The target is a GST N-terminal domain-containing protein from Novosphingobium.

Target sequence: MTDPFRPVLYLKSTCPHCLKLRIFLLEAGLLDRFEQRIFTQGDDAEAAIRAELALHFDKVTFPTVQYEPGRFMKDSDAIIAHYAAEAGLDSARLPVFAAYAGSVLPKYMEVRKELNALKQDT

Starting nanobody, numbered sequentially along the chain: EVQLQESGGGLVQAGGSLRLSCAASGSNFILLNAGWYRQAPGKQREVVAVITSGGSTNYVDSVKGRFTISRDNAKNTVYLQMNSLKPEDTAVYYCNVDIIDRGDYDEWGKGTLVTVSS

Computed backbone of the complex, before any changes:
Amino acid sequence: MTDPFRPVLYLKSTCPHCLKLRIFLLEAGLLDRFEQRIFTQGDDAEAAIRAELALHFDKVTFPTVQYEPGRFMKDSDAIIAHYAAEAGLDSARLPVFAAYAGSVLPKYMEVRKELNALKQDT
Amino acid sequence: EVQLQESGGGLVQAGGSLRLSCAASGSNFILLNAGWYRQAPGKQREVVAVITSGGSTNYVDSVKGRFTISRDNAKNTVYLQMNSLKPEDTAVYYCNVDIIDRGDYDEWGKGTLVTVSS
């Protein structure tokens, strides 16, 4: 019997979409399945993570998952939907995830977009 | 989509100063953290300085006390003030800005060459 592939998460520690995915996986009881490659901008892990993903993508984004050998998926919502379907879970019923993804993060994005729009006038 | 315009590179004598600028423009983006990176010939790109959206800064040890990263949030612009330049600071300097849209991704500038002559 061959060991199954352990999927790999590529994460930026300060990324709110990365946190969204990590909250989902943790609350769903799935996070321990993954090898996590995490960096904070400026740390020793950053260059290696970016170089690995650049072999596969012209534009590197976070989060990214290698869900099978050589096969990658980007977009936090797509990744969440994939693993929620695999586990037979409705992510909307996970209360900590729902609070972050449905309320906190959208409000943060709204406020930041409004701020950036005001700065464009100067 | 976001466009980055870097400026301020050039040739300078050791001990001199340069100020690099990186202006971000475009629609539908949120500028979070930013940084300056550099790549000397034949070497990997390395971090020089990073600044958070709130203004906290970090520097690689080799530039502490000589380089200062700053930002003007009103102009979506990041600066690198480089003082007491040394020949080993010679590199192409790249601006990196942290963009939040559907995912967290970076935009990189095309780079600006800094040459420090001894």

All complexes here are computer models, and every binding outcome is a prediction drawn from them.

Problem: What do Asp101→Ser and Arg102→Asp do in the binder's CDR3?

Solution: The design ranks about the same, and the starting sequence remains the current lead. Ser101 gives up a backbone hydrogen bond to target His17, while position 102 goes from marginal contact to nothing steady. Neither original side chain seems essential.

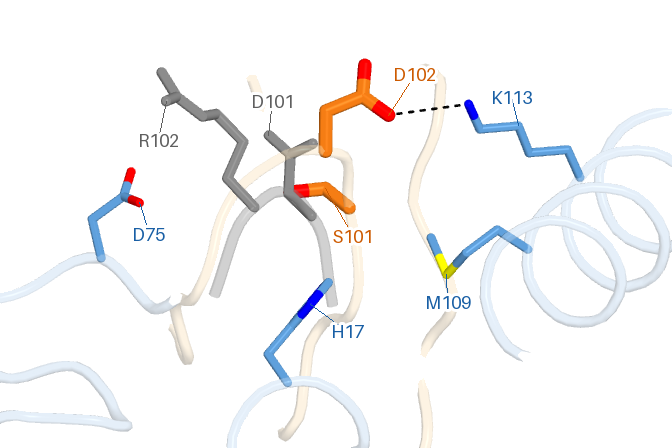
Asp101→Ser and Arg102→Asp near target His17, Asp75 and Met109, with old side chains gray, new ones orange and target residues blue. Only one of the repeated predictions is pictured each time, with dashes for its possible hydrogen bonds; the text goes by what most predictions agree on, which may be fewer bonds.

Problem: What follows from Asp98→Leu and Asp104→Tyr, also in CDR3?

Solution: The pair is predicted to weaken binding and is dropped. Both aspartates form salt bridges with target Lys12, which neutral replacements cannot do. Losing them may be the cause, but the variant has no reliable pose to inspect.

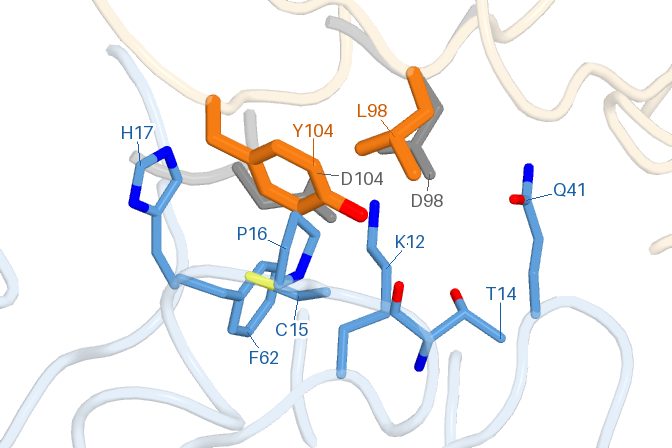
Asp98→Leu and Asp104→Tyr overlaid on the lead's pose, near target Lys12, Cys15 and Phe62.

Problem: How do Asp101→Pro and Asp106→Ser fare?

Solution: They rank lower, with no dependable pose. Serine cannot reproduce Asp106's salt bridges to target Lys12 and Arg50, and proline constrains the backbone where it bonds to target His17. Either could be responsible.

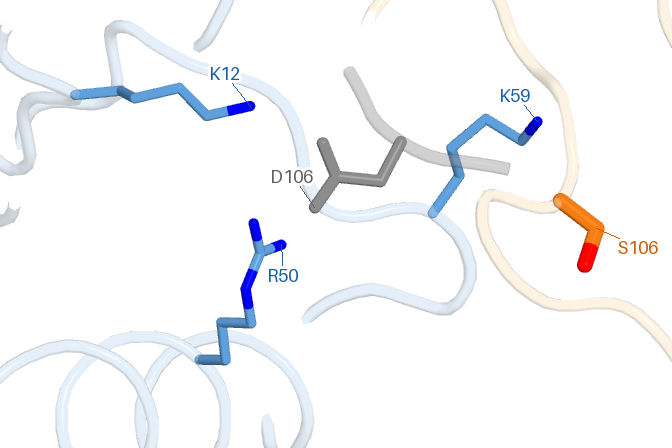
Asp106→Ser overlaid on the lead's pose, near target Lys12 and Arg50.

Problem: What happens with two leucines in CDR3, Gly103→Leu and Asp104→Leu?

Solution: Predicted binding holds level, and the lead stays. Leu103 rests against target Thr61 and Asp75. Leu104 keeps the packing on target Cys15 and Phe62 and the backbone bond to Phe62. Binder residues 104 and 106 both lose their salt bridges to target Lys12, which the added packing perhaps offsets.

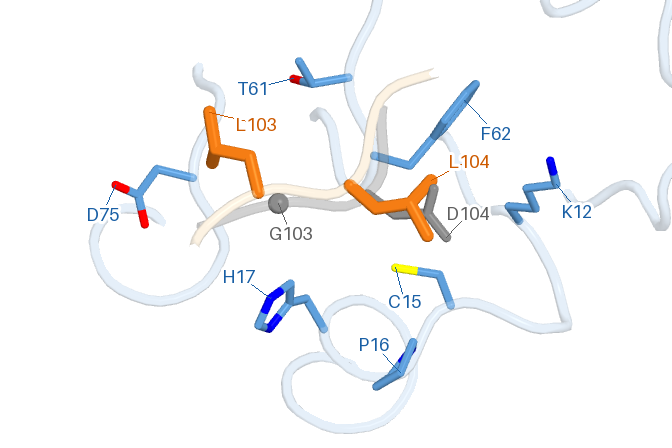
Gly103→Leu and Asp104→Leu beside target Cys15, Thr61, Phe62 and Asp75.

Problem: Where do Tyr105→Arg and Asp106→Phe leave the design?

Solution: It ranks worse and finds no convincing pose. Tyr105 lies against target Lys59 and Thr61, so arginine would bring like charges together, while phenylalanine removes Asp106's salt bridges. Both plausibly suit this basic patch poorly.

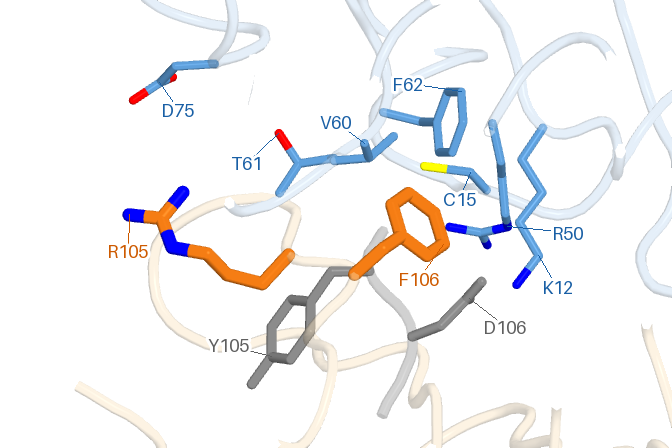
Tyr105→Arg and Asp106→Phe with target Arg50, Thr61 and Phe62.

Problem: What if Asn96→Asp and Asp106→Asn move a charge along CDR3?

Solution: This is a predicted loss, and the pose is uncertain. Asn96 hydrogen-bonds to target Gln41, and aspartate lacks its donor group. Asn106 keeps aspartate's shape without the charge. The location of the charge may matter more than the total.

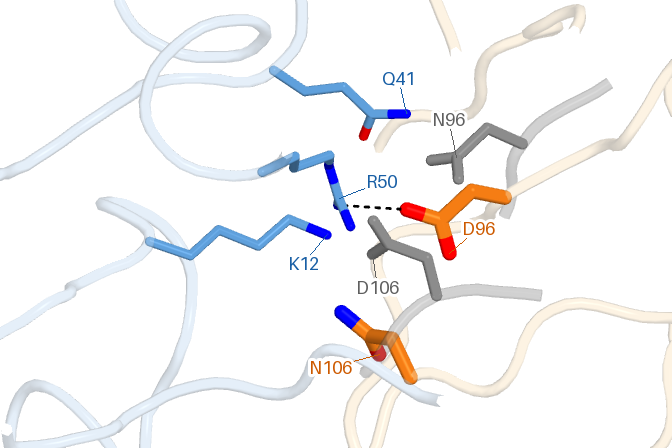
Asn96→Asp and Asp106→Asn with target Lys12, Gln41 and Arg50.

Problem: In CDR1, what comes of Leu31→Tyr and Asn33→Tyr?

Solution: The ranking scarcely moves, so neither is kept. Both sites start with only glancing contact. Tyr31 gains a backbone bond to target Arg112, and Tyr33 packs against target Thr14 and Gln41. These gains may be cancelled by lost hydrogen bonds from binder Tyr37 to target Gln41 and from binder Asn73 to target Lys119.

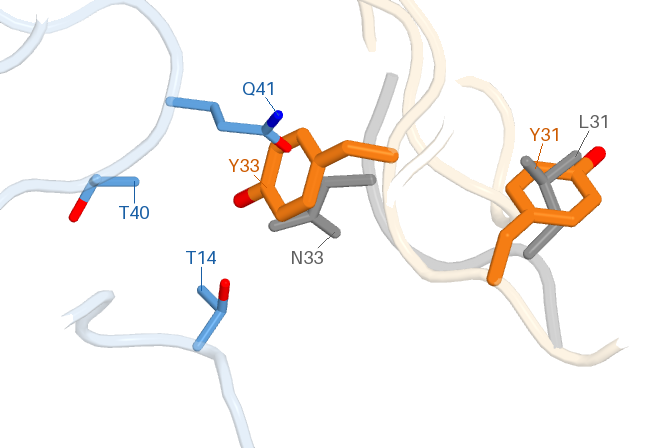
Leu31→Tyr and Asn33→Tyr, with target Thr14, Thr40 and Gln41.

Problem: Back in CDR3, what is the effect of Ile100→Phe and Glu107→Asp?

Solution: The variant ranks lower and has no trustworthy pose. Ile100 sits against target Pro16 and Met109, where a ring may fit badly. The shorter Asp107 may also fall short of Glu107's salt-bridge partner, target Lys59.

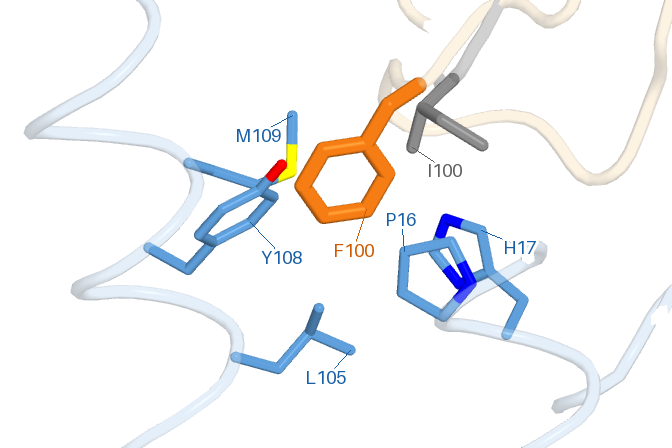
Ile100→Phe near target Pro16, Tyr108 and Met109.

Problem: How does Ala34→Leu in CDR1 combine with Asp101→Glu and Asp104→Gly in CDR3?

Solution: The trio is predicted to strengthen binding and becomes the current lead. The pose shifts, and the longer Glu101 forms a salt bridge with target Arg112. Gly104 gives up the bridge to target Lys12 but keeps the backbone bond to Phe62. Leu34 makes no lasting contact. Binder Ser27 and Asn28 gain hydrogen bonds at the target's Leu115–Asn116 helical turn, while Phe29 loses one. The credit cannot be divided among the three changes.

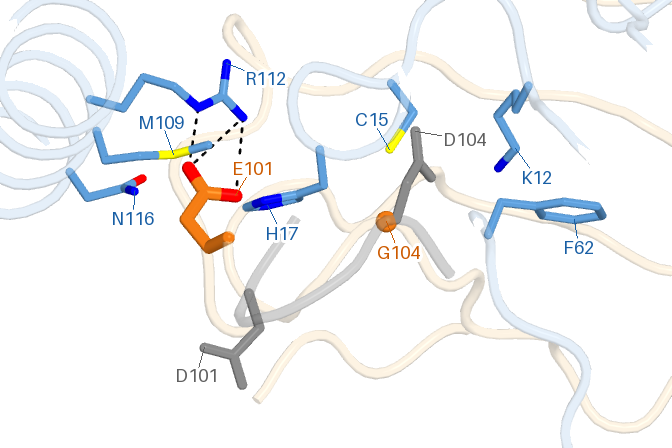
Asp101→Glu and Asp104→Gly with target Lys12, Phe62 and Arg112.

Problem: On this lead, what do Leu31→Phe, Ile100→Arg and Tyr105→Phe do?

Solution: They rank far worse, with no reliable pose. In the lead, Leu31 packs against target Arg112 and Leu115, and Ile100 nestles among target Pro16, Tyr108, Met109 and Arg112. A positive charge in that largely nonpolar site is a likely culprit, though the larger residue at 31 or the missing hydroxyl at 105 could contribute.

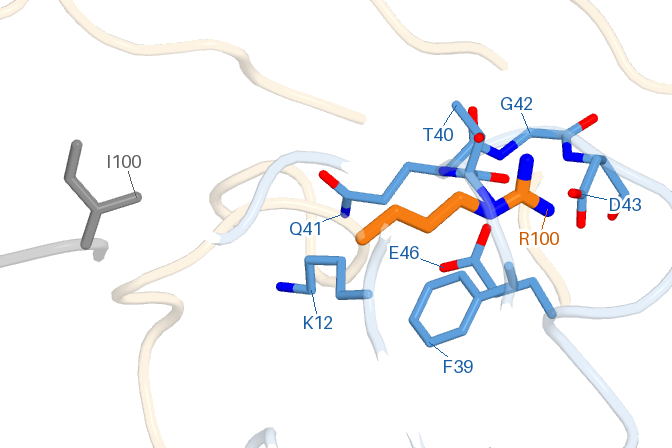
Ile100→Arg overlaid on the lead's pose, with target Lys12, Gln41 and Glu46.

Problem: What about Asn28→Phe in CDR1 with Asp106→Val in CDR3?

Solution: Binding is predicted to weaken. Phe28 packs against target Leu115 but loses asparagine's hydrogen bond to that residue's backbone. Val106 touches target Arg50 without the salt bridges to it and Lys12. Nonpolar contact seems a poor substitute for these polar pairings.

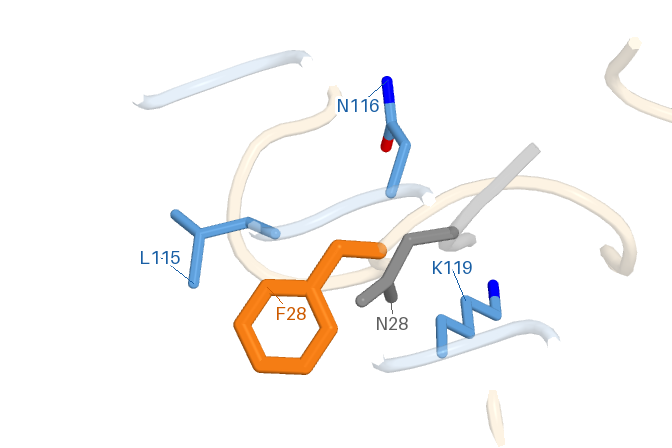
Asn28→Phe beside target Leu115, Asn116 and Lys119.

Problem: How does CDR3 respond to Glu101→Lys, Gly104→Ala and Glu107→Asp?

Solution: The predicted loss is large, and no pose is convincing. Lys101 reverses the charge facing target Arg112, which probably turns attraction into repulsion. Ala104 adds a methyl at the backbone bond to target Phe62, and Asp107 shortens a side chain that now only grazes target Lys59. Their shares are unknown.

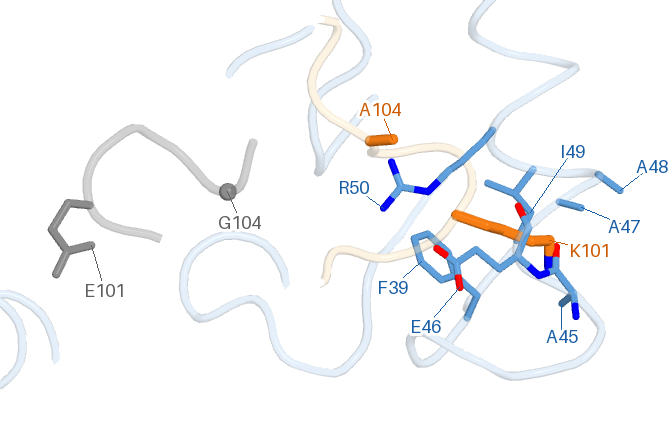
Glu101→Lys and Gly104→Ala overlaid on the lead's pose, with target Glu46, Ala47 and Arg50.

Problem: What results from Tyr59→Phe in CDR2 and Glu107→Asn in CDR3?

Solution: The design ranks much lower, with an uncertain pose. Binder Tyr59 only brushes target Gly42, as Glu107 does target Lys59, so the contacts do not explain the drop.

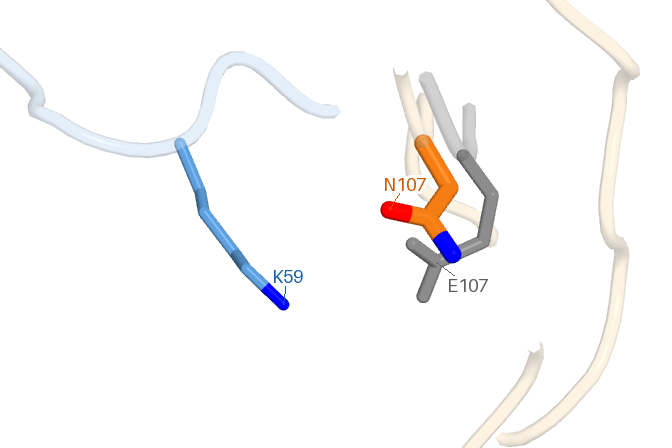
Glu107→Asn near target Lys59.

Problem: And Leu32→His in CDR1 with Arg102→Glu in CDR3?

Solution: This step brings a large predicted gain and becomes the current lead. His32 just reaches target Arg112, and position 102 still has no stable partner. Binder Trp108 gains packing on target Arg50, while Ser27 and Asn28 each lose a hydrogen bond. These contacts hardly account for the gain. Extra negative charge may suit the basic surface, although Asp102 brought no gain in the first step.

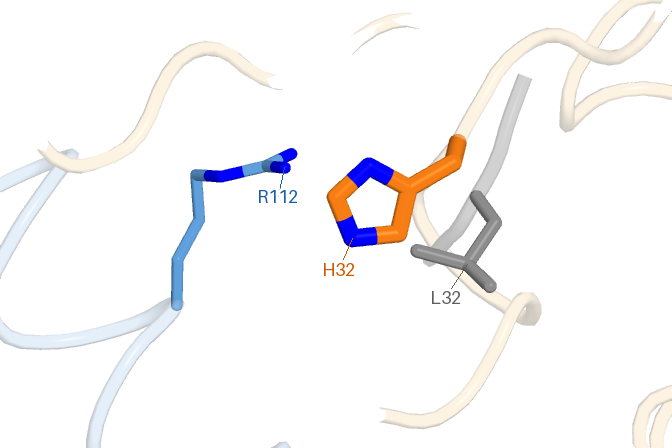
Leu32→His beside target Arg112.

Problem: What do Ile100→Val and Gly103→Leu make of this lead?

Solution: It ranks far lower. Valine, one carbon shorter, keeps target Pro16 but loses Tyr108, Met109 and Arg112. Leu103 loses glycine's backbone bond to target His17. Since Leu103 was tolerated in an earlier design, the underfilled site at 100 is the likelier cause, though the pose has since changed.

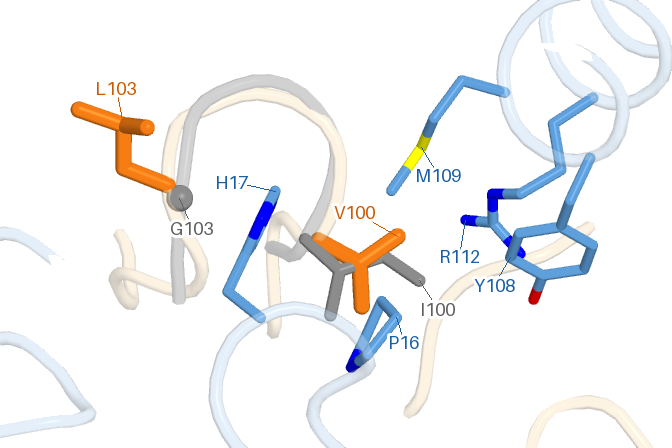
Ile100→Val and Gly103→Leu with target Pro16, His17, Tyr108, Met109 and Arg112.

Problem: How do Leu31→Asp and Gly103→Thr compare with the lead?

Solution: They are predicted to weaken binding sharply. Asp31 gains a salt bridge to target Lys119 but abandons Arg112 and Leu115. Thr103 loses the bond to target His17, and binder Ile100 slips off target Tyr108 and Arg112. One new ion pair apparently cannot repay all this.

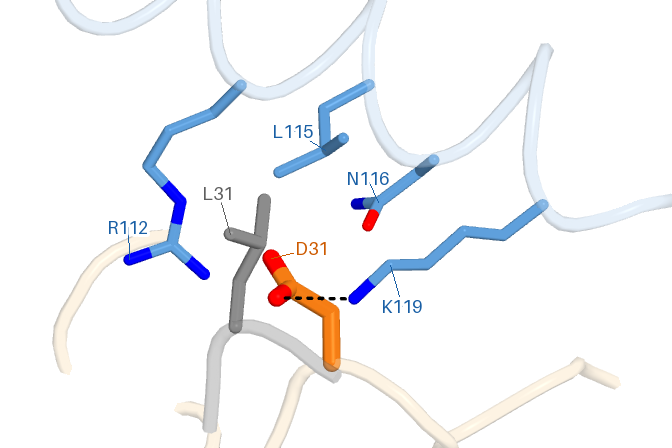
Leu31→Asp among target Arg112, Leu115 and Lys119.

Problem: What follows from Val50→Thr in CDR2 and Gly104→Val in CDR3?

Solution: The pair ranks much worse. Thr50 still meets target Gln41, and Val104 keeps the bond to target Phe62 while adding contact with Cys15. However, binder Ile100 loses its hold on target His17 and Tyr108, and Glu101 loses its salt bridge. Valine may displace the loop in this pose, although larger residues fitted at 104 in the starting one.

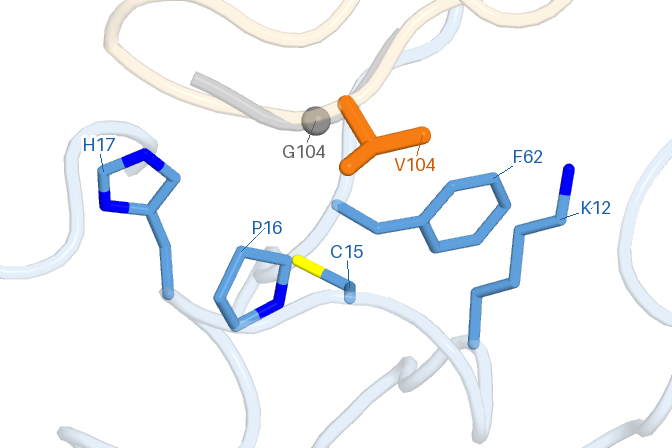
Gly104→Val near target Cys15, His17 and Phe62.

Problem: What do the conservative changes Leu31→Ile and Asp98→Glu do?

Solution: They produce a large predicted loss. Glu98 keeps the bridge to target Lys12 and adds a hydrogen bond to Thr14. Ile31 keeps its backbone bond but no longer packs against target Arg112 and Leu115, and binder Glu101 loses its bridge to Arg112. Despite new contacts from binder Ile30 and Asn33, the grip around Arg112 seems to matter more.

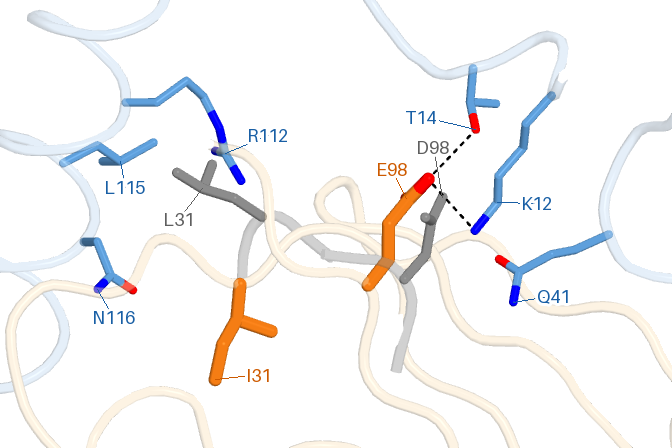
Leu31→Ile and Asp98→Glu with target Lys12, Thr14, Arg112 and Leu115.

Problem: What comes of Asn33→Asp in CDR1 and Asn58→Val in CDR2?

Solution: The design ranks higher and becomes the current lead. Asp33, like asparagine, only skims target Thr14 and Gln41. Val58 turns a faint touch into packing on target Gly42, whose exposed backbone may suit a compact nonpolar neighbor. Binder Asn28 also gains a hydrogen bond to the backbone of target Asn116. Neither change is tested alone.

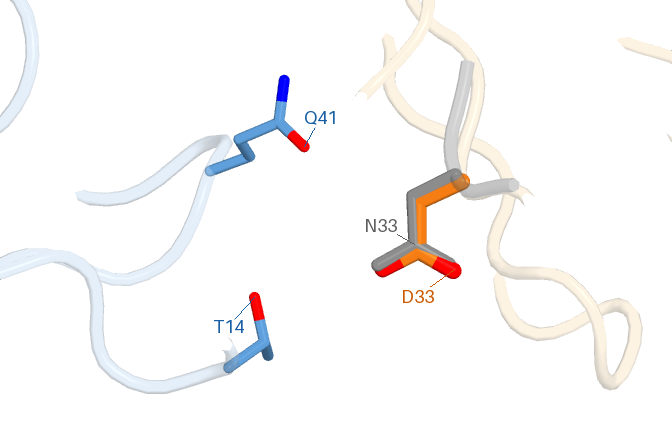
Asn33→Asp near target Thr14 and Gln41.

This lead is the best design overall, ranking far above the start with a confidently modeled interface. It carries Leu32→His, Asn33→Asp, Ala34→Leu, Asn58→Val, Asp101→Glu, Arg102→Glu and Asp104→Gly.

Final sequence: EVQLQESGGGLVQAGGSLRLSCAASGSNFILHDLGWYRQAPGKQREVVAVITSGGSTVYVDSVKGRFTISRDNAKNTVYLQMNSLKPEDTAVYYCNVDIIEEGGYDEWGKGTLVTVSS

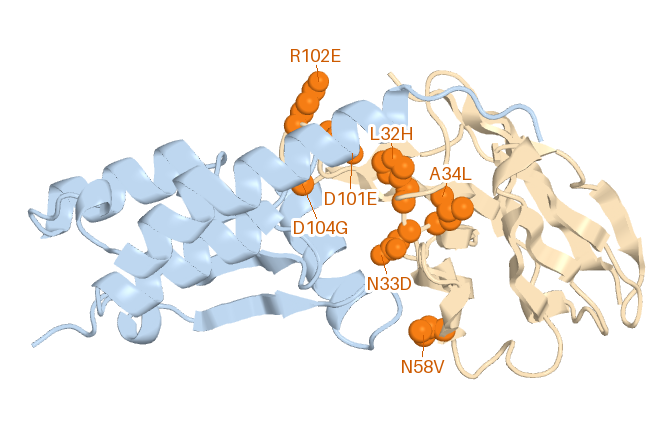
The final complex, with the target pale blue, the binder pale orange and the changed side chains as orange spheres.

For this target, the predictions favor an acidic CDR3 whose charges meet specific partners: binder Asp98 with target Lys12, Asp106 with Lys12 and Arg50, and Glu101 with Arg112. They also favor closely fitted aliphatic side chains, with binder Ile100 among target Pro16, Tyr108, Met109 and Arg112, and binder Leu31 against target Arg112 and Leu115. In the final pose, glycines at binder 103 and 104 make backbone bonds to target His17 and Phe62. Around this core, binder Tyr37 and Asn96 hydrogen-bond to target Gln41, Asn28 bonds to target Asn116, Tyr105 lies on target Lys59 and Thr61, and Val47 and Val58 cover target Gly42.

The predictions argue against neutralizing Asp106, putting positive charge at 100, 101 or 105, resizing Ile100, replacing Glu107, and altering Leu31 or the two glycines once this pose is established. Because every step combines changes, each of these preferences remains an inference.